# Reading the binding site of YbeY

An aspartate lies on a strand of this target, its charged side chain right beside a patch of aromatic and aliphatic residues. The target is endoribonuclease YbeY from Cutibacterium acnes, and its partner is a helical minibinder of 73 residues. Every structure here is modelled, and every effect on binding is a prediction, not a measurement.

Target sequence: MIDITNESGSPSNEEGLVGLATFALDRLRIHPSSELSIILVDEETMEAYHEKFMGLPGPTDVLSFPMDEMRAPGDDEDPPSGLLGDIVLCPTVTARQAAENGRTPDGEAEYLLIHGLLHLLGHDHAEPGEKRVMFRLNDEIIAAWDDHREQTGQR

Starting binder: MSEEERLEKLKEKVKKKNATAKDYLILARIFYKAGKPKELEAIMKQAFKEGNLSEKQRIFLEFLLDRIERRRQ

Predicted structure:
């Protein structure tokens, strides 16, 4: 069960983000009964969360708040189920970053959503090796999503 | 198991001091979804005292409380 709440005051492709999260969790072999919340906030709220919960000034692009410490299963394991946590995105920061990164605002929001999801599943980029794995996996999921949407006509 | 049955089972675990950190997080989320900030706050206090929470789990509970308080404003 994936829900999305838009508290940002800006329109976003909310159905697209839910679709991507659903696709990604299935690809990562997380049981479909698992719960995830996506929250879109304005820049002032994101700045407040970034300072309060991370101790850093200014807004950021994505924050993740894990609830369970869930991990993607091994090859011989059944898909785990549980409460993943919350991902917080800021459409204003996302749109600004999209221009810098050569993506559309929707494409950047999708990339950041998967980044936050991988954090909830215990991926990290503090070490260079972990960084390469995490970014490669993010790129692979986004590429697979783009292919999926072309085959199904979901845009 | 119905959400009501789940809630009662978790409340029983808390009363018996048999609740895990995960049990506290599930209770907190149930109270959050129900819009019950006083119950959420009470469960957080007990979780901080008895739940053996990781830092990430404490941050998640504080985040939920902040969000429910923002909705009341």
């Amino acid at each position: 069960m994936i829900d999305i709440t838009n508290e940002s005051g800006s329109p976003s492709n909310e159905e697209g983000l839910v679709g991507l999260a659903t696709f990604a969790l299935d690809r990562l072999r997380i049981h479909p009964s698992s719960e995830l919340s996506i929250i879109l906030v304005d820049e002032e709220t994101m700045e407040a969360y970034h300072e309060k919960f991370m101790g850093l000034p200014g807004p950021t692009d994505v924050l993740s708040f894990p609830m369970d410490e869930m991990r993607a299963p091994g090859d011989d394991e059944d898909p785990p189920s549980g409460l993943l946590g919350d991902i917080v995105l800021c459409p204003t920061v996302t749109a600004r970053q999209a221009a810098e990164n050569g993506r559309t605002p929707d494409g950047e929001a999708e990339y950041l959503l998967i980044h936050g999801l991988l954090h909830l599943l215990g991926h990290d980029h503090a070490e260079p090796g972990e960084k390469r794995v995490m970014f490669r996996l993010n790129d692979e999921i986004i590429a697979a999503w783009d292919d999926h949407r072309e085959q199904t006509g979901q845009r | 198991m119905s959400e009501e049955e789940r809630l009662e089972k978790l409340k029983e675990k808390v009363k018996k001091k048999n609740a895990t950190a995960k049990d506290y997080l599930i209770l907190a989320r149930i109270f959050y979804k129900a819009g019950k900030p006083k119950e959420l706050e009470a469960i957080m206090k007990q979780a901080f005292k008895e739940g053996n929470l990781s830092e990430k789990q404490r941050i998640f509970l504080e985040f939920l409380l902040d969000r429910i308080e923002r909705r009341r404003q």

That aspartate is the target's D86. In the starting model, binder helix 2 faces it along with target E35, M67, D68 and L83, while binder helix 4 lies across target Y49, F53 and F65. All substitutions are in the binder, and each mutant is built from the running best and compared with it.

## Around the target's M67

What happens with L25M, F60L and E62I together? Binder L25 packs against target M67, F60 against F65 and M67, and E62 only grazes F53.

Result: The mutant ranks lower, and the model cannot place it confidently on the target. Losing the ring at 60 may matter, but the three substitutions cannot be separated.

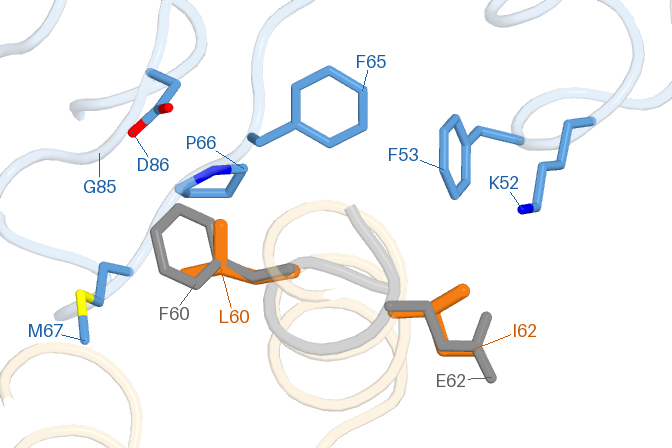
F60L and E62I near target F53, F65 and M67, with old side chains in gray, new ones in orange and target residues in blue. Only one of the repeated predictions is pictured each time, with dashes for its possible hydrogen bonds; the text counts only contacts that most of the models share.

What does L25E do alone, putting a carboxylate where leucine rests on target M67?

Result: Computed binding goes down, and no reliable pose emerges. A charged group is probably a poor partner for methionine's nonpolar side chain, especially on a surface already rich in acids.

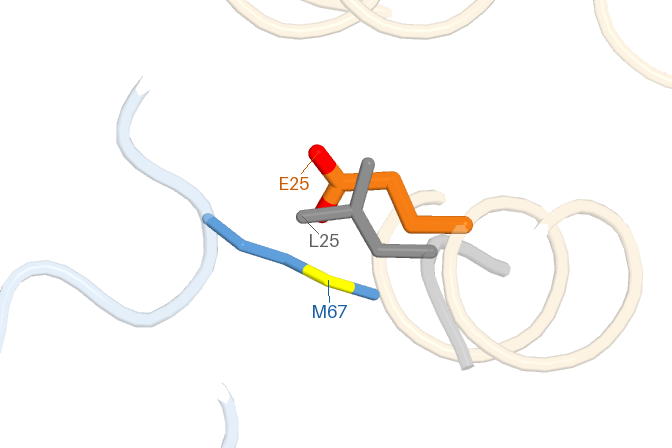
L25E beside target M67.

And R29M? Binder R29 forms salt bridges with target E35 and D86, hydrogen-bonds to S37 and leans on M67.

Result: The substitution is predicted to be damaging, and the binder's placement becomes uncertain. Methionine keeps a long, flexible chain but has no charge, which suggests that this position needs to pair with the target's acids.

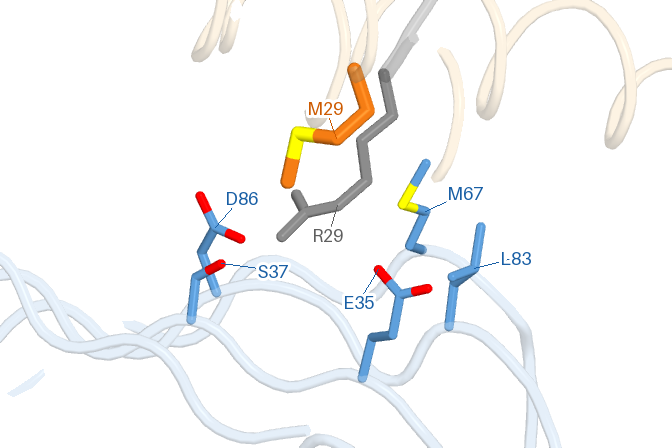
R29M among target E35, S37, M67 and D86.

## The aromatic patch and the acids beside it

How does the combination I26Y, I59T and F63Y fare? Binder I26 touches target L83, I59 touches F53 and F65, and F63 nestles among I39, Y49, F53, F65, D86 and V88.

Result: It ranks higher and becomes the running best. Binder Y63 keeps most of the ring's packing and adds a hydrogen bond to target D86, Y26 covers M67 as well as L83, and T59 retains F65. Elsewhere, binder S54 gains a hydrogen bond to target E69, while R29 lets go of S37 and D86. Tyrosine plausibly suits a nonpolar pocket with an acid at its edge, though the credit belongs to the set.

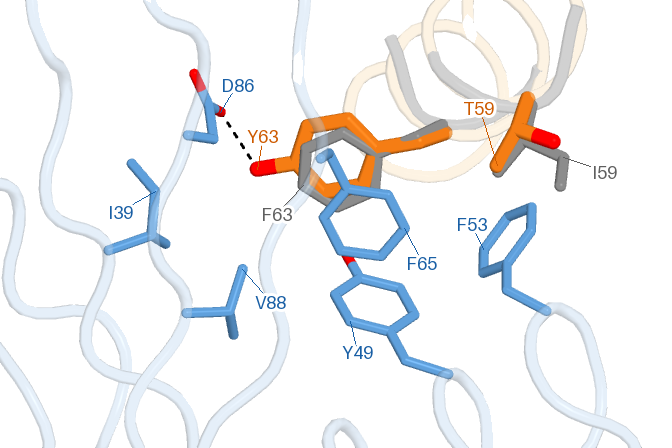
F63Y and I59T against target Y49, F53, F65 and D86.

What follows from K22N, L25F, R29H and E62F? Binder K22 and E62 only brush target D68 and F53, respectively. L25 lies on M67, and R29 pairs with E35 while touching M67 and L83.

Result: Computed binding goes down sharply. Binder F25 still meets target M67, and N22 and F62 remain marginal, but H29 hardly reaches E35 or S37. A shorter, mostly neutral side chain at 29 is one likely cost among the four changes.

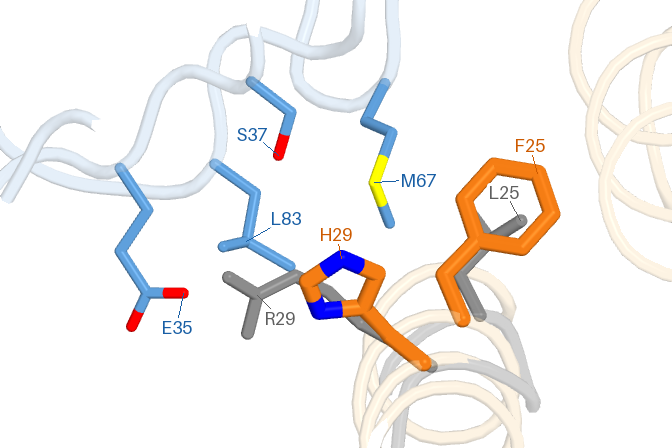
R29H and L25F near target E35, S37, M67 and L83.

What about R29N, F60M and R67Q? Binder R29 pairs with target E35, F60 rests on F65 and M67, and R67 pairs with E7 and touches I39.

Result: This mutant ranks far lower. Binder N29 and M60 still pack against the target, and Q67 hydrogen-bonds to Y49, but both arginine salt bridges are gone. A new bridge from binder K33 to target E35 apparently cannot make up for the combined changes.

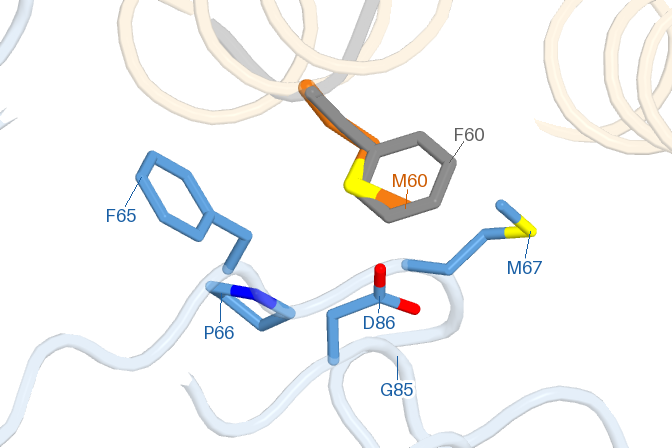
F60M beside target F65, M67 and D86.

Can the hydroxyl move to another ring, through F60Y and Y63F, accompanied by R67Y? Binder F60 sits on target F65 and M67, Y63 fills the aromatic patch and bonds to D86, and R67 meets E7 and I39.

Result: The set is predicted to be damaging. Binder Y60 takes over the hydrogen bond to target D86, F63 keeps the packing, and Y67 hydrogen-bonds to E7 in place of a salt bridge. Either the hydroxyl's position or the lost charge could be responsible.

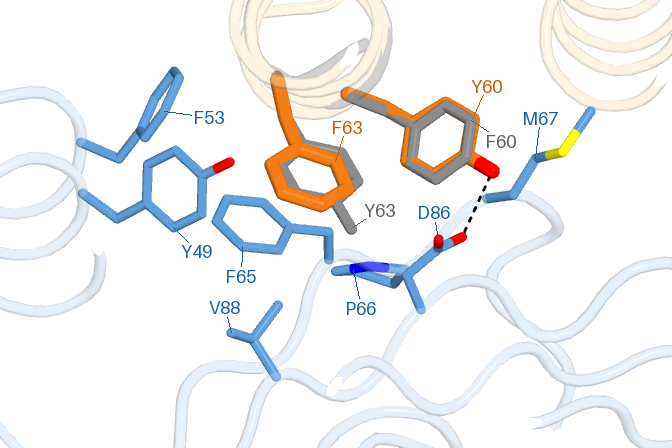
Y63F and F60Y near target Y49, F65, M67 and D86.

## Helix 2 and the rim of the site

Does Y32E matter, given that binder Y32 has no lasting contact with the target?

Result: Computed binding goes up, and the substitution is carried forward. Binder E32 makes no lasting contact either. Around it, R29 trades target E35 and M67 for a salt bridge with D86, K33 pairs with D3, and F60 gains packing on D86. The effect seems indirect, and the contacts do not reveal its cause.

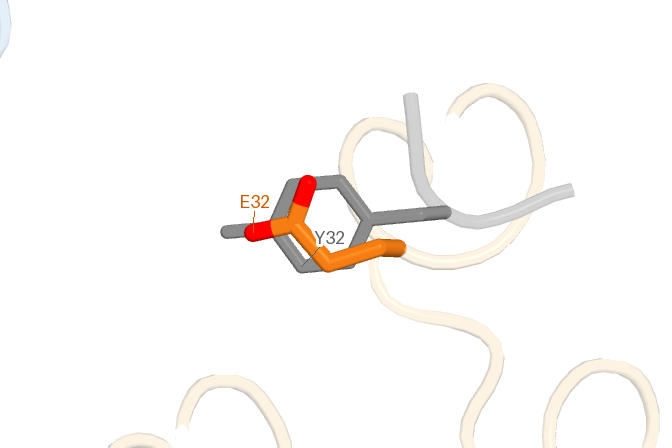
Y32E, with no target residue close enough to be drawn.

What does Y26E do, replacing a ring that lies against target L83?

Result: It is predicted to be tolerated, with about the same rank, and the running best stays as it is. Binder E26 still touches target L83, presumably through its methylene groups, so the ring appears dispensable.

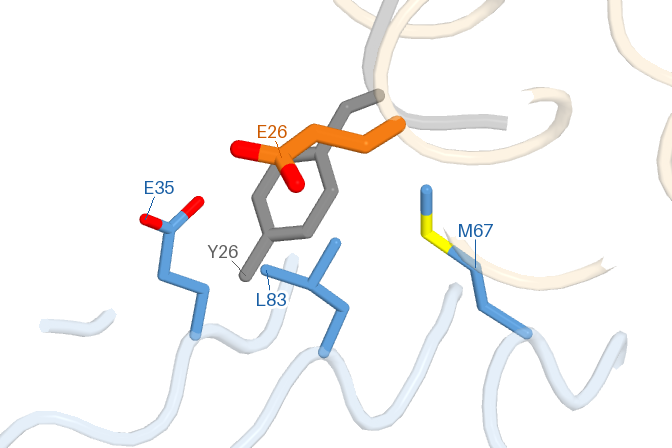
Y26E near target E35, M67 and L83.

What if Y26E comes with R29K, I30L and M44A? Binder Y26 touches target L83 and R29 pairs with D86, while I30 and M44 make no steady contact with the target.

Result: The four together are predicted to be advantageous and form the new running best. Binder K29 keeps the bridge to target D86 and packs on M67, and E26 stays on L83. Lysine preserves the long reach and positive charge that methionine, histidine and asparagine do not offer together. Since Y26E alone changes little, the gain probably involves the others, although L30 and A44 remain out of contact.

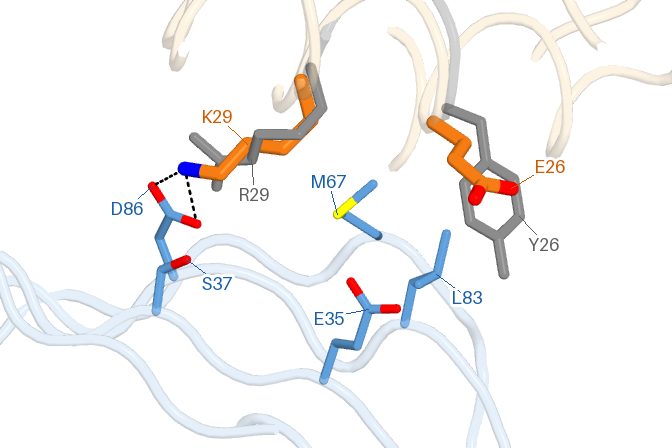
R29K and Y26E near target M67, L83 and D86.

How do K22R, L25V and D66L fare? Binder K22 pairs with target D68, L25 lies on M67, and D66 touches Y49 and forms a salt bridge with K52.

Result: The mutant ranks higher, and all three are kept. Binder R22 holds target D68 and also reaches L83, V25 stays on M67, and L66 packs against Y49 and K52. Binder K56, T59 and R67 gain packing on target E69, F53 and Y49, respectively. Broader packing may outweigh the lost salt bridge, though no substitution is isolated.

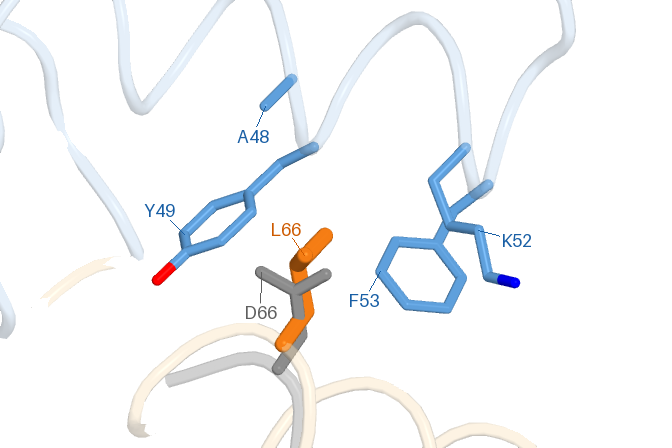
D66L beside target A48, Y49, K52 and F53.

## Along helix 4

What happens with F60T, E62Y and Y63I? Binder F60 now covers target F65, M67, G85 and D86, E62 touches F53, and Y63 occupies the aromatic patch, bonded to D86.

Result: Computed binding goes down steeply, leaving no trustworthy pose. Small, branched side chains probably cannot fill the space of the two central rings, and a tyrosine at the more peripheral position 62 does not rescue the set.

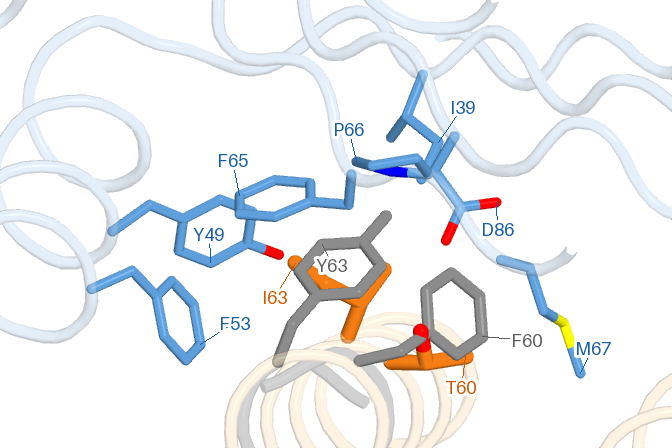
Y63I and F60T near target Y49, F53, F65, M67 and D86.

And E26K, K33R, F60E and R71K? Binder E26 touches target L83, K33 pairs with D3, F60 spans F65, M67, G85 and D86, and R71 pairs with E7.

Result: These are predicted to be severely damaging, and the model finds no convincing arrangement. F60E is the likeliest culprit, since it would put a carboxylate against nonpolar residues and beside target D86, but the other substitutions may contribute.

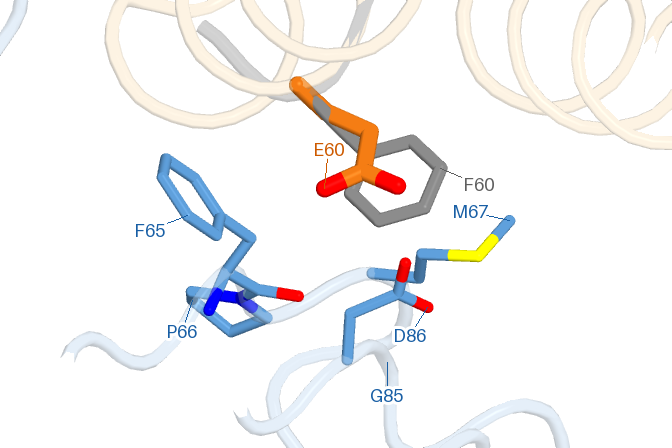
F60E near target F65, M67 and D86.

What do V25M, S54Y and F60L do? Binder V25 rests on target M67, the loop residue S54 skims E69, and F60 spans the surface from F65 to D86.

Result: The mutant ranks lower. Binder M25 keeps target M67 and Y54 finds no steady partner. L60 retains only M67, and binder K56 loses target P66 and E69. The reduced coverage suggests that being nonpolar is not enough at 60, where the breadth of a ring may count.

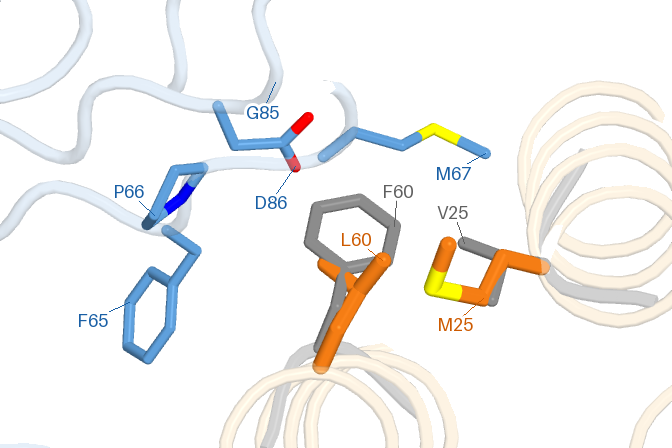
F60L and V25M near target F65, M67, G85 and D86.

What of R6Y, R67L and R70L? Binder R6, on helix 1, pairs with target E35. R67 bridges E7 and D86 while packing on I39 and Y49, and R70 hydrogen-bonds to T45 and packs on T45 and A48.

Result: Computed binding goes down. Binder Y6 has no steady contact, L67 keeps only target Y49, and L70 only packing on T45. Binder E32 also comes close to the like-charged target D86. Removing three positive charges probably makes the binder a poorer match for this acidic surface.

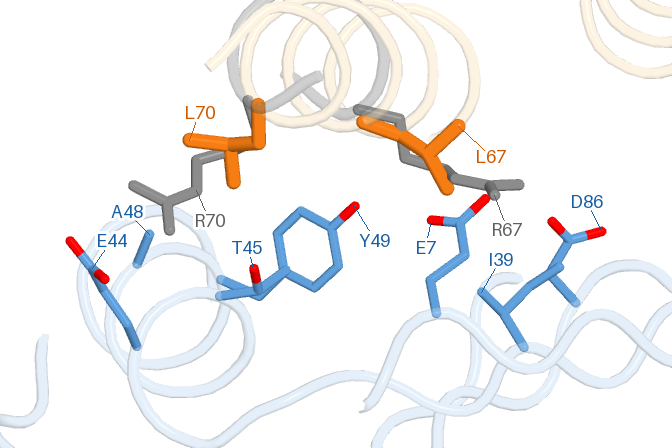
R67L and R70L near target E7, T45, Y49 and D86.

How does the design respond to R22K, E62L and Y63F? Binder R22 pairs with target D68 and touches L83, E62 lies against F53, and Y63 packs in the aromatic patch with its hydroxyl on D86.

Result: It ranks much lower. Binder K22 keeps target D68 but not L83, and L62 stays on F53. F63 packs extensively but cannot hydrogen-bond to target D86, and binder R67 loses its bridge to that same residue. Leaving the aspartate with fewer polar partners may explain part of the drop.

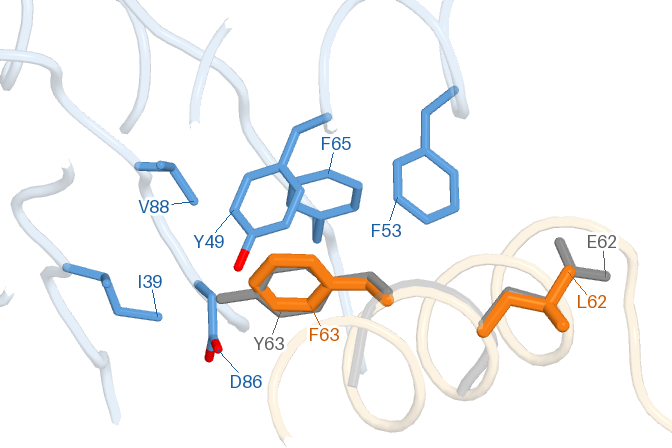
Y63F and E62L near target Y49, F53, F65 and D86.

What comes of R22K with F60Y and Y63W? Binder R22 contacts target D68 and L83, F60 covers F65, M67, G85 and D86, and Y63 bonds to D86 from the aromatic patch.

Result: The combination is predicted to be strongly damaging. Binder Y60 and W63 both hydrogen-bond to target D86, yet K22, K29, K56 and T59 lose packing on target L83, M67, P66 and F65, respectively. The bulkier rings may push their neighbours off the surface, so extra hydrogen bonds need not mean a better fit.

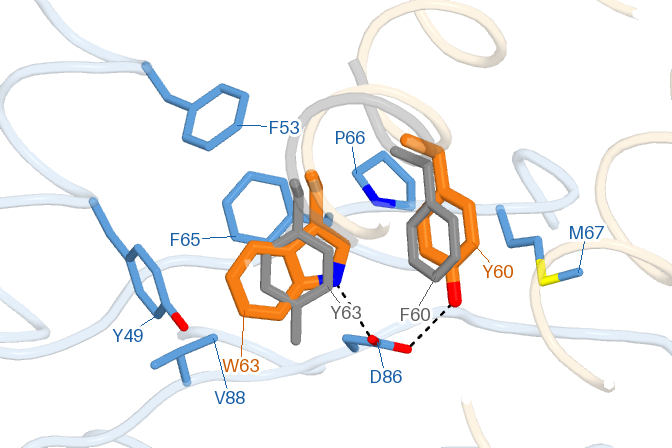
Y63W and F60Y near target Y49, F53, F65, M67 and D86.

## What the target asks of a binder

The best design overall is the mutant that introduces K22R, L25V and D66L. It also carries Y26E, R29K, I30L, Y32E, M44A, I59T and F63Y. It ranks far higher than the start, and its predicted interface is confident.

Final binder: MSEEERLEKLKEKVKKKNATARDYVELAKLFEKAGKPKELEAIAKQAFKEGNLSEKQRTFLEYLLLRIERRRQ

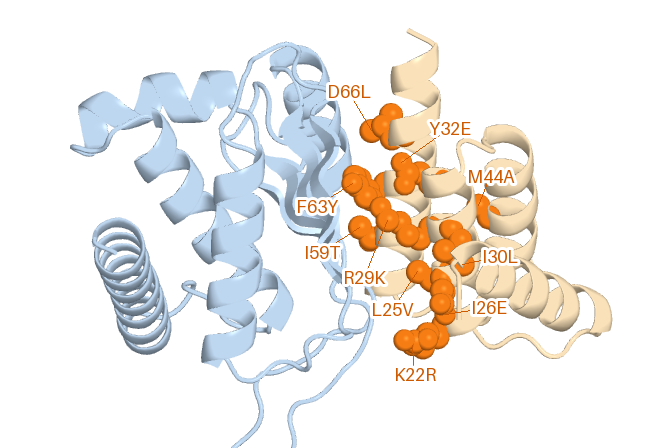
The final complex, with the target in pale blue, the binder in pale orange and side chains that differ from the start as orange spheres.

The predictions favor two rings at the centre of the interface: phenylalanine at binder position 60, over target F65 and M67, and tyrosine at 63, among target Y49, F53, F65 and V88 with its hydroxyl on D86. Every mutant that replaces either of these ranks lower, although each carries other substitutions too. Around the rings, the favored design has compact nonpolar side chains, with V25 on target M67 and L66 on Y49 and K52. Position 26 is more forgiving, accepting tyrosine or glutamate.

The predictions also favor long, positive side chains facing the target's acids: binder K29 at D86, R67 at E7 and D86, and R22 at D68, supported by R6 at E35, K33 at D3 and R71 at E7. They argue against a carboxylate at 25 or 60, a neutral residue at 29, stripping the arginines from helix 4, and shrinking or enlarging the two central rings.